User: Here is the target, a YCII-related domain-containing protein from Deinococcus: MSQHFVIHYVPGPAWLPNHPVFEQPLQPHLAYITQLHHQGVVLAGGPYTDNSGGLVILQPTTREAAQMVILNDPAIIPGIMTASANPWYSVFNGLPQAVNAKRRLGLEAGVAE

And here is the starting antibody Fv: VH: EVQLQQSGAELVRPGALVKLSCKASGFPIEVAQIHWVKQRPEQGLELIGWIFPAFGRTIYDPKFQDKASITADTSSNTAYLQLSSLTSEDTAVYYCAREIKMALDYWGQGTTLTVSS VL: DIKMTQSPSSMSASLGESVTITCKASRDIYNLLSWYQQKPWKSPKTLIYYADFLDDGVPSRFSGSGSGQDYSLTISSLESDDTATYYCLQSYGELATFGSGTKLELK

This is the structural model for those sequences.
Amino acid sequence: MSQHFVIHYVPGPAWLPNHPVFEQPLQPHLAYITQLHHQGVVLAGGPYTDNSGGLVILQPTTREAAQMVILNDPAIIPGIMTASANPWYSVFNGLPQAVNAKRRLGLEAGVAE
Amino acid sequence: EVQLQQSGAELVRPGALVKLSCKASGFPIEVAQIHWVKQRPEQGLELIGWIFPAFGRTIYDPKFQDKASITADTSSNTAYLQLSSLTSEDTAVYYCAREIKMALDYWGQGTTLTVSS
Amino acid sequence: DIKMTQSPSSMSASLGESVTITCKASRDIYNLLSWYQQKPWKSPKTLIYYADFLDDGVPSRFSGSGSGQDYSLTISSLESDDTATYYCLQSYGELATFGSGTKLELK
């Protein structure tokens, strides 16, 4: 059965305490999510502004495929974050364009998270 | 148990077309990124491209864009590599591999293709 | 379109010695690099992923290091079983690319 999944990211054992998400060693994770967004796998995503983690929304897929996205995530591999996936029904969908969020987070020509 | 079982050796003539198979067991192929890798005799490894069936994505190295066609059949749990307009340069061992942890950690045994002139 | 420059192309070393193989990427690949060992007529085997994580069952005398564009595989205390060809692979780009390989022989 195919449905949207939300991947929830939270700080893991290798997260730098008392540092904002921007200062975590997450460049490989950003590259990974950027590629998935370019491929249409990631529909939306970004960090929580209180530095407590972030989320990613996937195109419709299976739980097994969503778990493979987590398994291959460079944020998970070294333990900077941990993640889980929940099936999700998109009832409301009206996010604005993410251009200003990219600039605030220092992401130029890249993609929002 | 995860396995990638590839089809047997092929001996073909120049100009022909061949379709190599890679059957997965232990996982549904649609949830995997399956890569195809070429290795010419006494040469290194060369990625041809990959398929991720669950998301409808297929990517090719530009060098192989007009040579290779990668597909998957989820009902038979099998990925395929089709090679066309064969020449002696296509004589190689062809591997399929599954990506895990951003690495190719599960490999098929390889299929030897010989293009005789 | 990321080019990997692997060196040396071949080397000989004695039992018990330490050797280092290098790969340089044409751009920053953010530690998305893996190392493989291939013995004759066998499929490659993963040694290292994410630049410096040892794959399950791989002896600790193998280690990876590096960041940015520059990465290394070090094999300490060489054993006869280490005779093989070694490859790096970058996985940052949509299309992964291999280094050209390093053939290691023991004297």

Where does the Fv sit?

Model: It is modelled against two target helices, spanning roughly Gln27 to Gln39 and Glu64 to Asn72, and nearby loops carrying Val41, Gln59 and Thr61. All structures and binding effects here come from prediction, not laboratory measurement. Numbering is sequential along each chain; binder residues are marked VH or VL, and unmarked residues are the target's. Each variant is compared with the reference, the best design so far.

User: Take VH Phe55Tyr/VH Lys101Trp/VL Leu32Ala. VH Phe55, in CDR-H2, rests against Val41, Gln59, Thr61, Ala65 and Val69. VH Lys101 touches Ile77 and hydrogen-bonds through its backbone to Asn72, while VL Leu32 meets Pro28 and Pro74. What happens?

Model: The combination is computed to be strongly unfavorable, with no reliable pose. Three contact sites change together, so no single swap can be blamed.

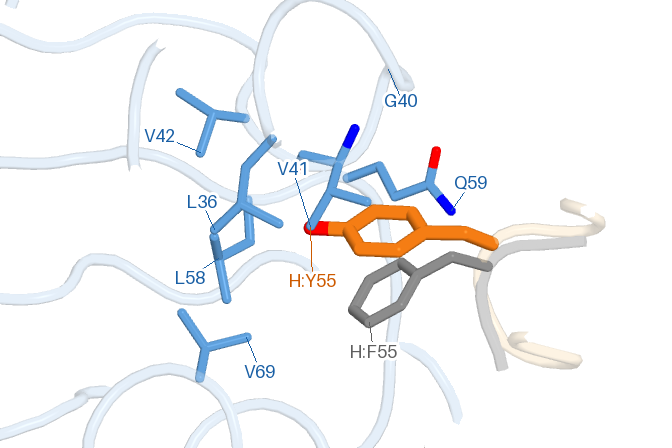
VH Phe55Tyr is overlaid on the reference pose near Val41, Gln59 and Val69, with the old side chain gray, the new orange and target residues blue. Each close-up shows one of several predicted models, with close polar atoms joined by dashes; only those that persist from model to model count as bonds in the text.

User: What about VH Ala54Leu/VH Arg57Ile/VL Gly93Arg? VH Ala54 grazes Gln59, Thr61 and Ala65, VH Arg57 lies against Gln39, and VL Gly93 brushes Gln35.

Model: This too is computed to be very unfavorable, and the Fv finds no dependable placement. Crowding at the two small positions or loss of the arginine could be responsible.

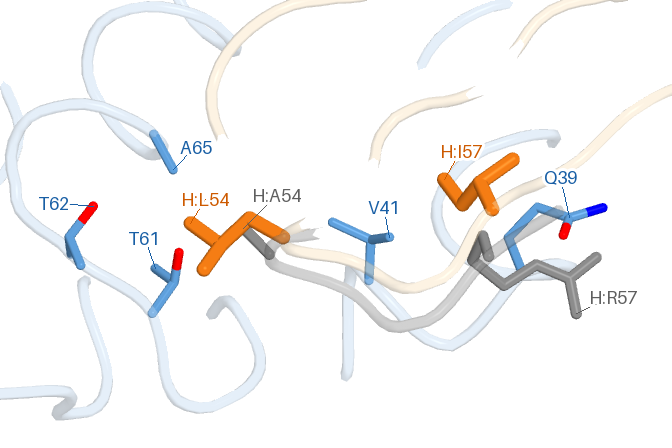
VH Arg57Ile and VH Ala54Leu appear near Gln39, Thr61 and Ala65.

User: And VH Phe55Leu alone, replacing the ring between Val41 and Val69?

Model: The swap is computed to be sharply unfavorable, leaving the pose uncertain. Leucine remains hydrophobic, so the site probably needs the ring's size or flat shape as well.

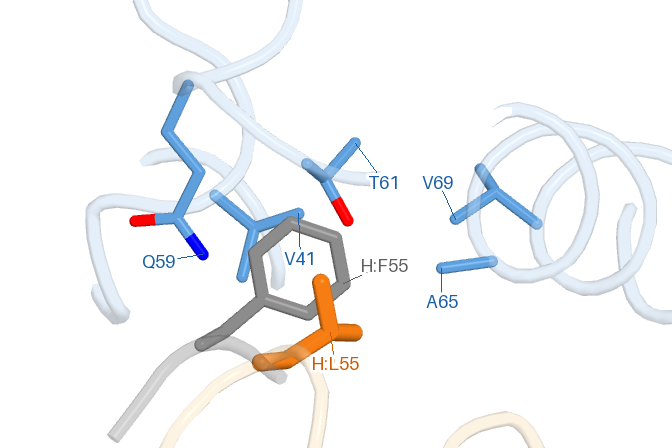
VH Phe55Leu is shown among Val41, Gln59, Thr61 and Val69.

User: How does VH Phe55Val fare against those same neighbors?

Model: Valine is computed to be highly unfavorable, again without a credible pose. Its short, branched side chain presumably cannot span the surface that phenylalanine covers.

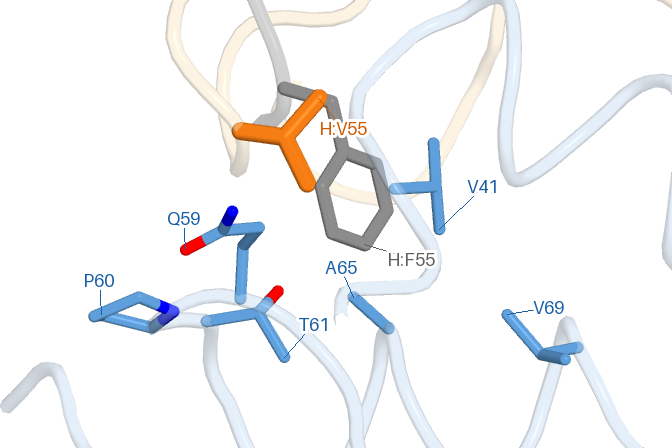
VH Phe55Val sits beside Val41, Gln59, Thr61 and Val69.

User: VL Tyr30, in CDR-L1, leans on Gln27 and Pro28. What does VL Tyr30Lys do?

Model: It is computed to be favorable and becomes the reference. The lysine keeps only Gln27. Elsewhere, VH Phe52 gains Val41, VH Met102 gains Pro74, and VL Tyr50 trades Pro28 for a hydrogen bond to the Asn72 backbone; VH Phe55 loses Ala65 and VH Ile100 loses Met68. A flexible side chain may let the interface settle differently.

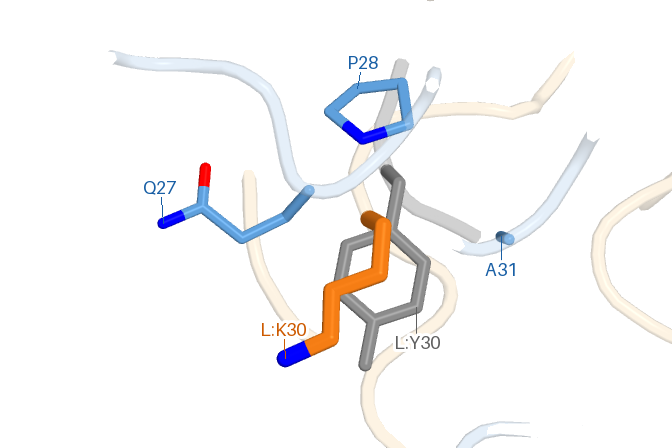
VL Tyr30Lys is drawn with Gln27, Pro28 and Ala31.

User: VH Arg57 now lies against Gln39 and hydrogen-bonds to its backbone. What of VH Arg57Ser?

Model: That is computed to be heavily unfavorable, and no trustworthy pose emerges. Serine likely lacks the reach to donate a hydrogen bond at the end of this helix.

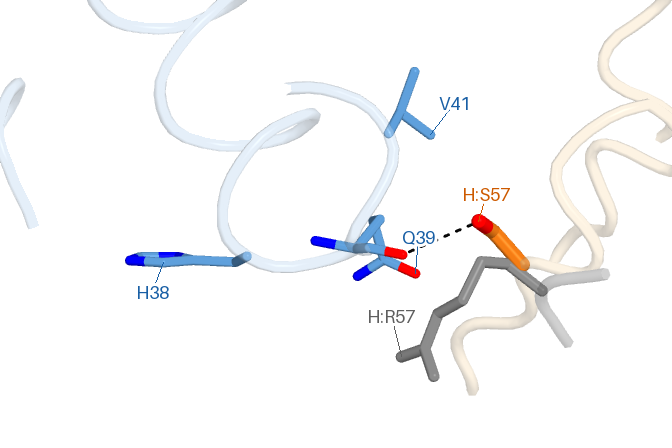
VH Arg57Ser appears next to His38, Gln39 and Val41.

User: VL Ser91, in CDR-L3, makes a backbone hydrogen bond to Gln35. How about VL Ser91Gly?

Model: Glycine is computed to be strongly favorable, and the reference now includes it. The bond survives and the pose shifts. VH Ala54 gains a backbone hydrogen bond to Thr61, VH Phe55 reaches Leu58, and VH Glu99 hydrogen-bonds to Gln35. VH Lys101 leaves Asn72 and Ile77, and VH Met102 leaves Pro74. Removing the side chain may supply the room or flexibility for this repositioning.

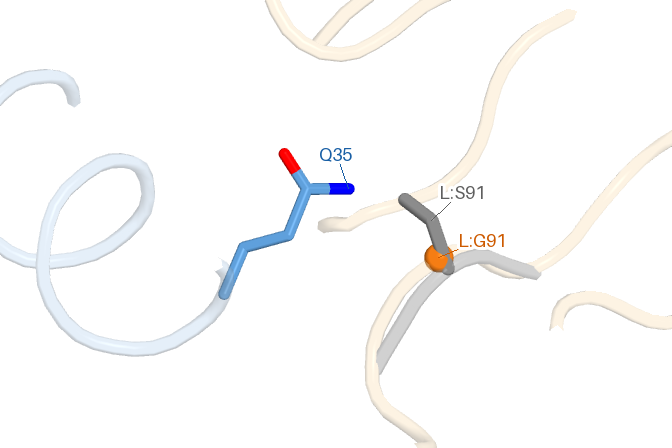
VL Ser91Gly is shown by Gln35, with the old binder laid onto the new pose.

User: VH Phe55 now contacts Val41, Leu58, Gln59, Thr61 and Val69. What does VH Phe55Tyr do by itself?

Model: It is computed to be very unfavorable, with no convincing pose. Only a hydroxyl is added, which suggests the ring's tip lies in a snug spot with no room or partner for a polar group.

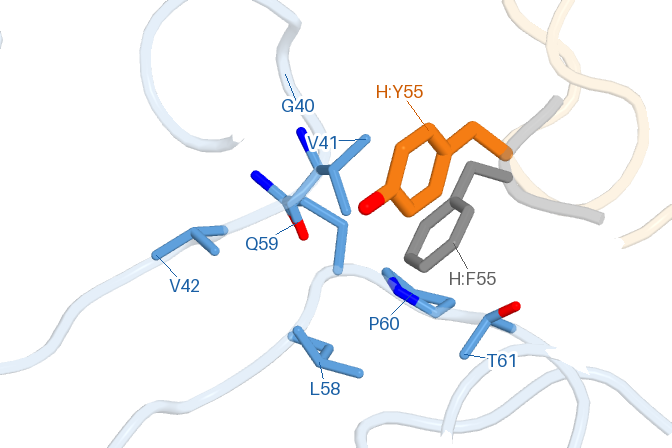
VH Phe55Tyr is overlaid on the reference pose near Val41, Leu58 and Gln59.

User: Consider VL Tyr92Met. The tyrosine rests on His38, bonds to it through the backbone, and also hydrogen-bonds to Glu113.

Model: The change is computed to be sharply unfavorable. Methionine instead touches Ala31 and makes a backbone hydrogen bond to Gln35, while VL Phe53 loses Pro28. The aromatic ring probably helps hold this loop against His38.

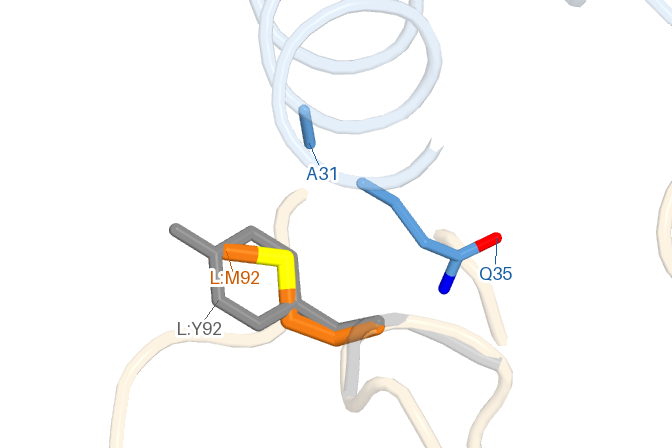
VL Tyr92Met appears near Ala31 and Gln35, with the old binder laid onto the new pose.

User: And VH Glu99Thr/VH Ile100Thr/VL Phe53Met? In CDR-H3, VH Glu99 hydrogen-bonds to Gln35 and Gln39, and VH Ile100 skims Asn72. VL Phe53 lies on Pro28.

Model: Together they are computed to be favorable, and all three enter the reference. VH Thr99 has no consistent target contact, VH Thr100 still skims Asn72, and VL Met53 only grazes Pro28. The contacts do not explain the gain, and no swap can be credited alone.

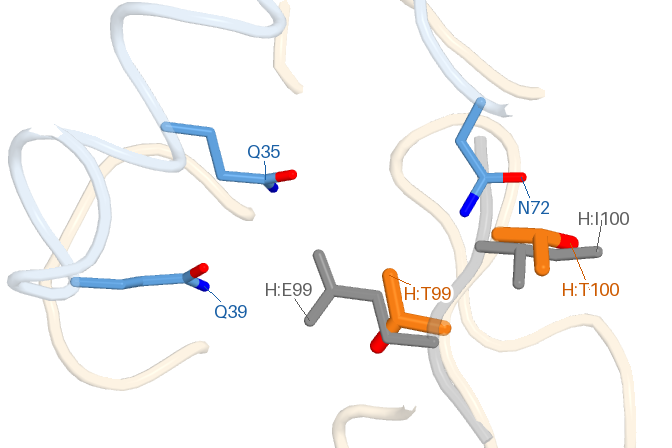
VH Glu99Thr and VH Ile100Thr are drawn with Gln35, Gln39 and Asn72.

User: VL Leu32 now sits against Ala31 and Gln35. What comes of VL Leu32Phe?

Model: Phenylalanine is computed to be highly unfavorable. It keeps both contacts and adds Thr34, so touching more does not ensure a better predicted fit. The rigid ring may sit awkwardly against the helix.

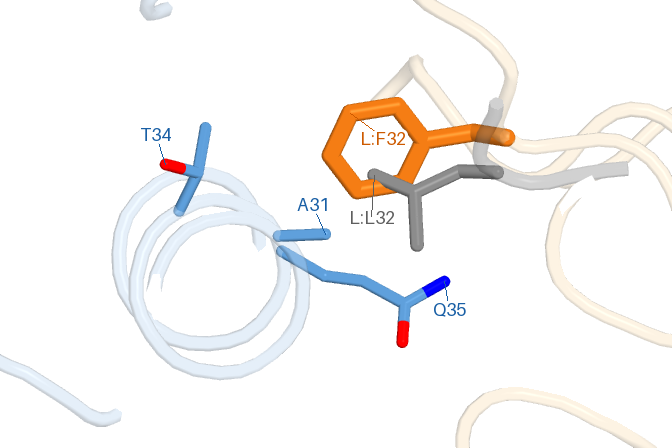
VL Leu32Phe faces Ala31, Thr34 and Gln35.

User: Take VH Thr99Gln/VH Met102Arg/VL Tyr92Trp. VH Thr99 has no regular partner, and VH Met102 lies against Ala31, Tyr32 and Gln35. VL Tyr92 covers Thr34 and His38, with its backbone bond to His38.

Model: This set is computed to be strongly unfavorable and yields no reliable pose. Burying a charge in methionine's place could be costly, as could the larger ring, but the effects are not separated.

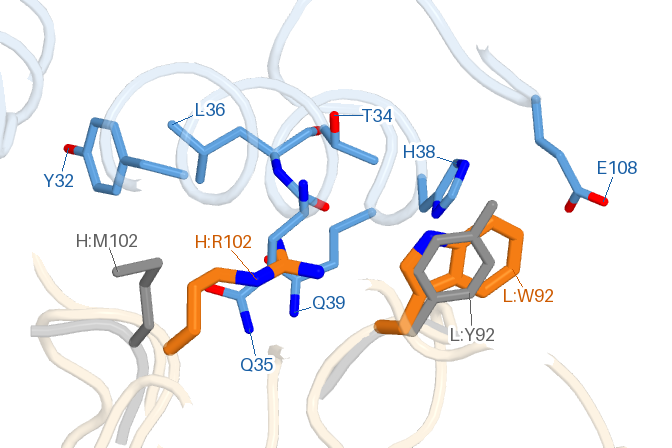
VH Met102Arg and VL Tyr92Trp are overlaid on the reference pose near Tyr32, Gln35 and His38.

User: What about VH Ala54Gly/VH Phe55Asp/VL Tyr50Val? VH Ala54 has its backbone bond to Thr61, VH Phe55 occupies its site by Val41 and Leu58, and VL Tyr50 covers Pro28 and Ala31.

Model: The result is computed to be heavily unfavorable, with the placement unresolved. A charged aspartate among hydrophobic residues is a plausible cause, though the other swaps may contribute.

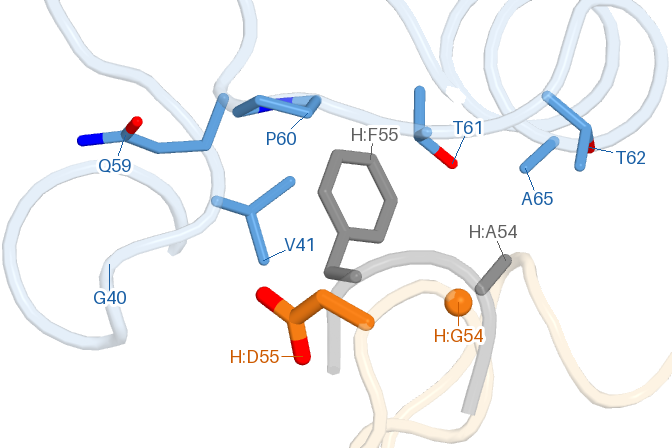
VH Phe55Asp and VH Ala54Gly appear by Val41, Gln59 and Thr61.

User: And VH Phe55Arg, where the ring meets Val41, Leu58 and Val69?

Model: Arginine is computed to be very unfavorable, and no dependable pose forms. Although its tip is flat, its charge and length probably suit this largely nonpolar site poorly.

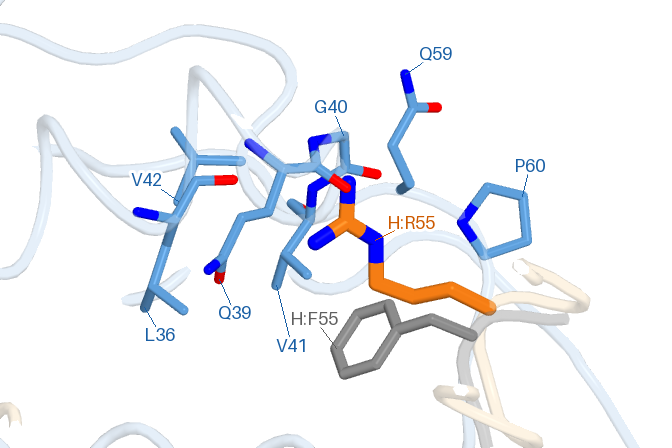
VH Phe55Arg is overlaid on the reference pose near Gly40, Val41 and Gln59.

User: Nearby in CDR-H2, VH Phe52 touches Val41. What does VH Phe52Met do?

Model: It is computed to be about neutral, so the reference stands. Methionine keeps Val41 and adds Gln39. VH Arg57 gains contact with Gln39 and Gly40, while VH Phe55 loses Gln59 and Val69. Those changes may offset each other, and a ring seems optional here.

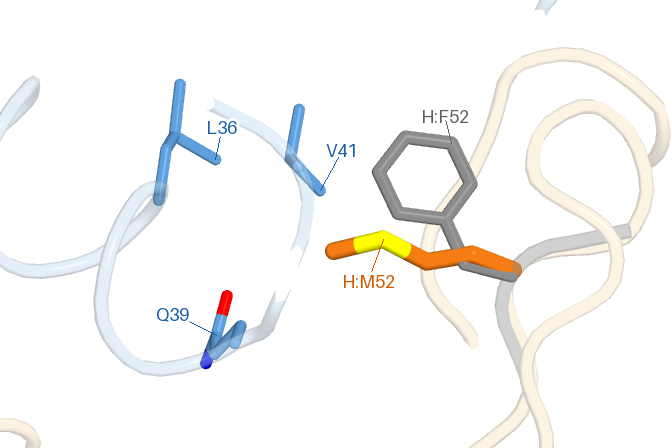
VH Phe52Met is shown with Leu36, Gln39 and Val41.

User: How about VH Phe52Val/VH Arg57Gly/VL Leu32Trp? The old residues respectively touch Val41, bond to the Gln39 backbone, and meet Ala31 and Gln35.

Model: The trio is computed to be sharply unfavorable, without a credible pose. Losing the arginine and enlarging VL Leu32 both echo earlier costly single swaps, though their shares here are unknown.

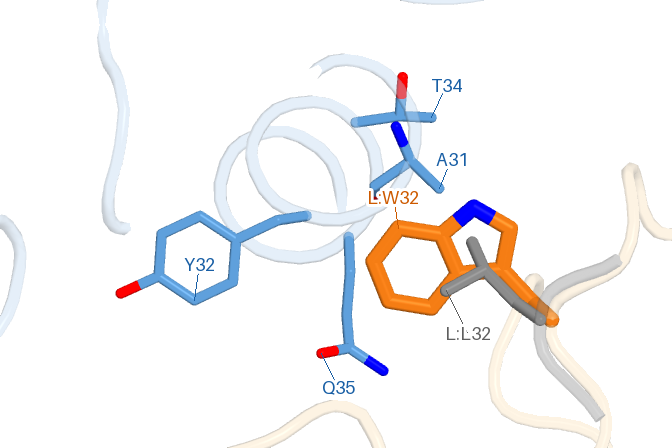
VL Leu32Trp is overlaid on the reference pose beside Ala31, Thr34 and Gln35.

User: VL Tyr50, in CDR-L2, lies over Pro28 and Ala31. What of VL Tyr50Ser?

Model: Serine is computed to be unfavorable. It only brushes those two residues, although VL Leu32 picks up Thr34. A small polar group likely cannot replace a broad ring against proline and alanine.

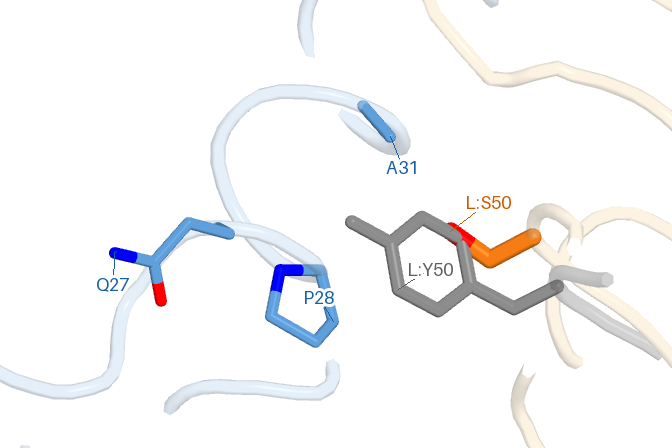
VL Tyr50Ser is drawn near Gln27, Pro28 and Ala31.

User: Consider VH Val31Ser/VH Arg57Glu/VL Tyr92Trp. VH Val31, in CDR-H1, contacts Glu64, Ala65 and Met68. VH Arg57 bonds to the Gln39 backbone, and VL Tyr92 rests on Thr34 and His38.

Model: These swaps are computed to be strongly unfavorable, leaving no trustworthy pose. Glutamate cannot donate arginine's hydrogen bond, which may matter, but the other two changes could also hurt.

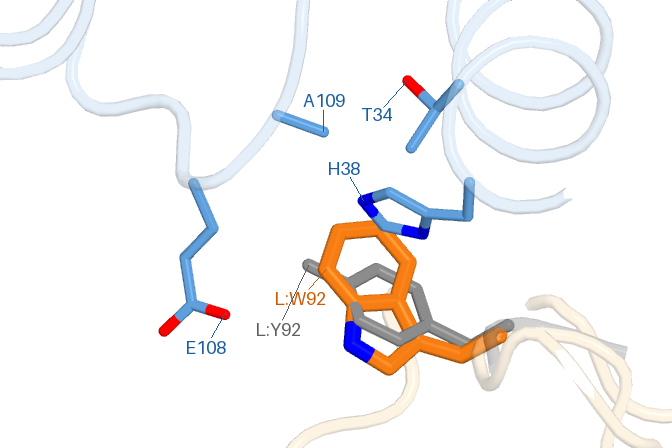
VL Tyr92Trp is overlaid on the reference pose near Thr34, His38 and Glu108.

User: Which design comes out best overall?

Model: The one carrying VH Glu99Thr/VH Ile100Thr/VL Tyr30Lys/VL Phe53Met/VL Ser91Gly. It is computed to be far more favorable than the start, with a confidently predicted interface.

Its sequence is: VH: EVQLQQSGAELVRPGALVKLSCKASGFPIEVAQIHWVKQRPEQGLELIGWIFPAFGRTIYDPKFQDKASITADTSSNTAYLQLSSLTSEDTAVYYCARTTKMALDYWGQGTTLTVSS VL: DIKMTQSPSSMSASLGESVTITCKASRDIKNLLSWYQQKPWKSPKTLIYYADMLDDGVPSRFSGSGSGQDYSLTISSLESDDTATYYCLQGYGELATFGSGTKLELK

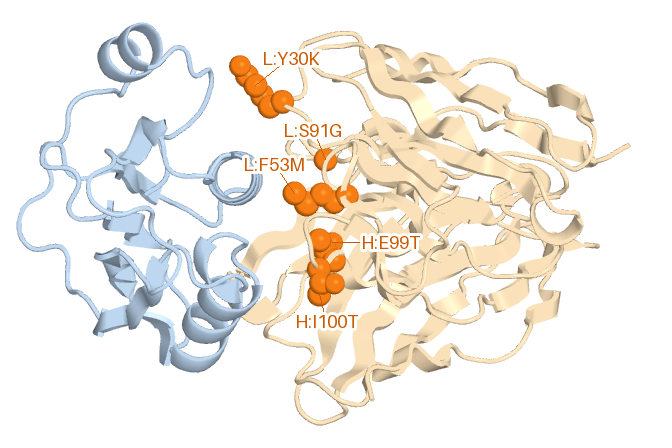
The final complex shows the target in pale blue, the binder in pale orange, and side chains that differ from the start as orange spheres.

User: What does this target want from a binder?

Model: The predictions favor phenylalanine at VH 55, against Val41, Leu58 and Val69, and arginine at VH 57, reaching the Gln39 backbone. VH 52 accepts phenylalanine or methionine. Along the Gln27 to Gln39 helix, they favor tyrosine at VL 50 and VL 92, leucine at VL 32, lysine over tyrosine at VL 30, and glycine at VL 91, whose backbone bonds to Gln35.

VH Val31, VH Trp50, VH Ala54 and VH Met102 also carry the modelled interface, but none is varied alone. The two CDR-H3 threonines and VL Met53 are supported only as a set.

The predictions argue against smaller, hydroxylated or charged replacements for VH Phe55, shortening VH Arg57, removing the ring from VL Tyr50 or VL Tyr92, and putting a bulky aromatic at VL 32.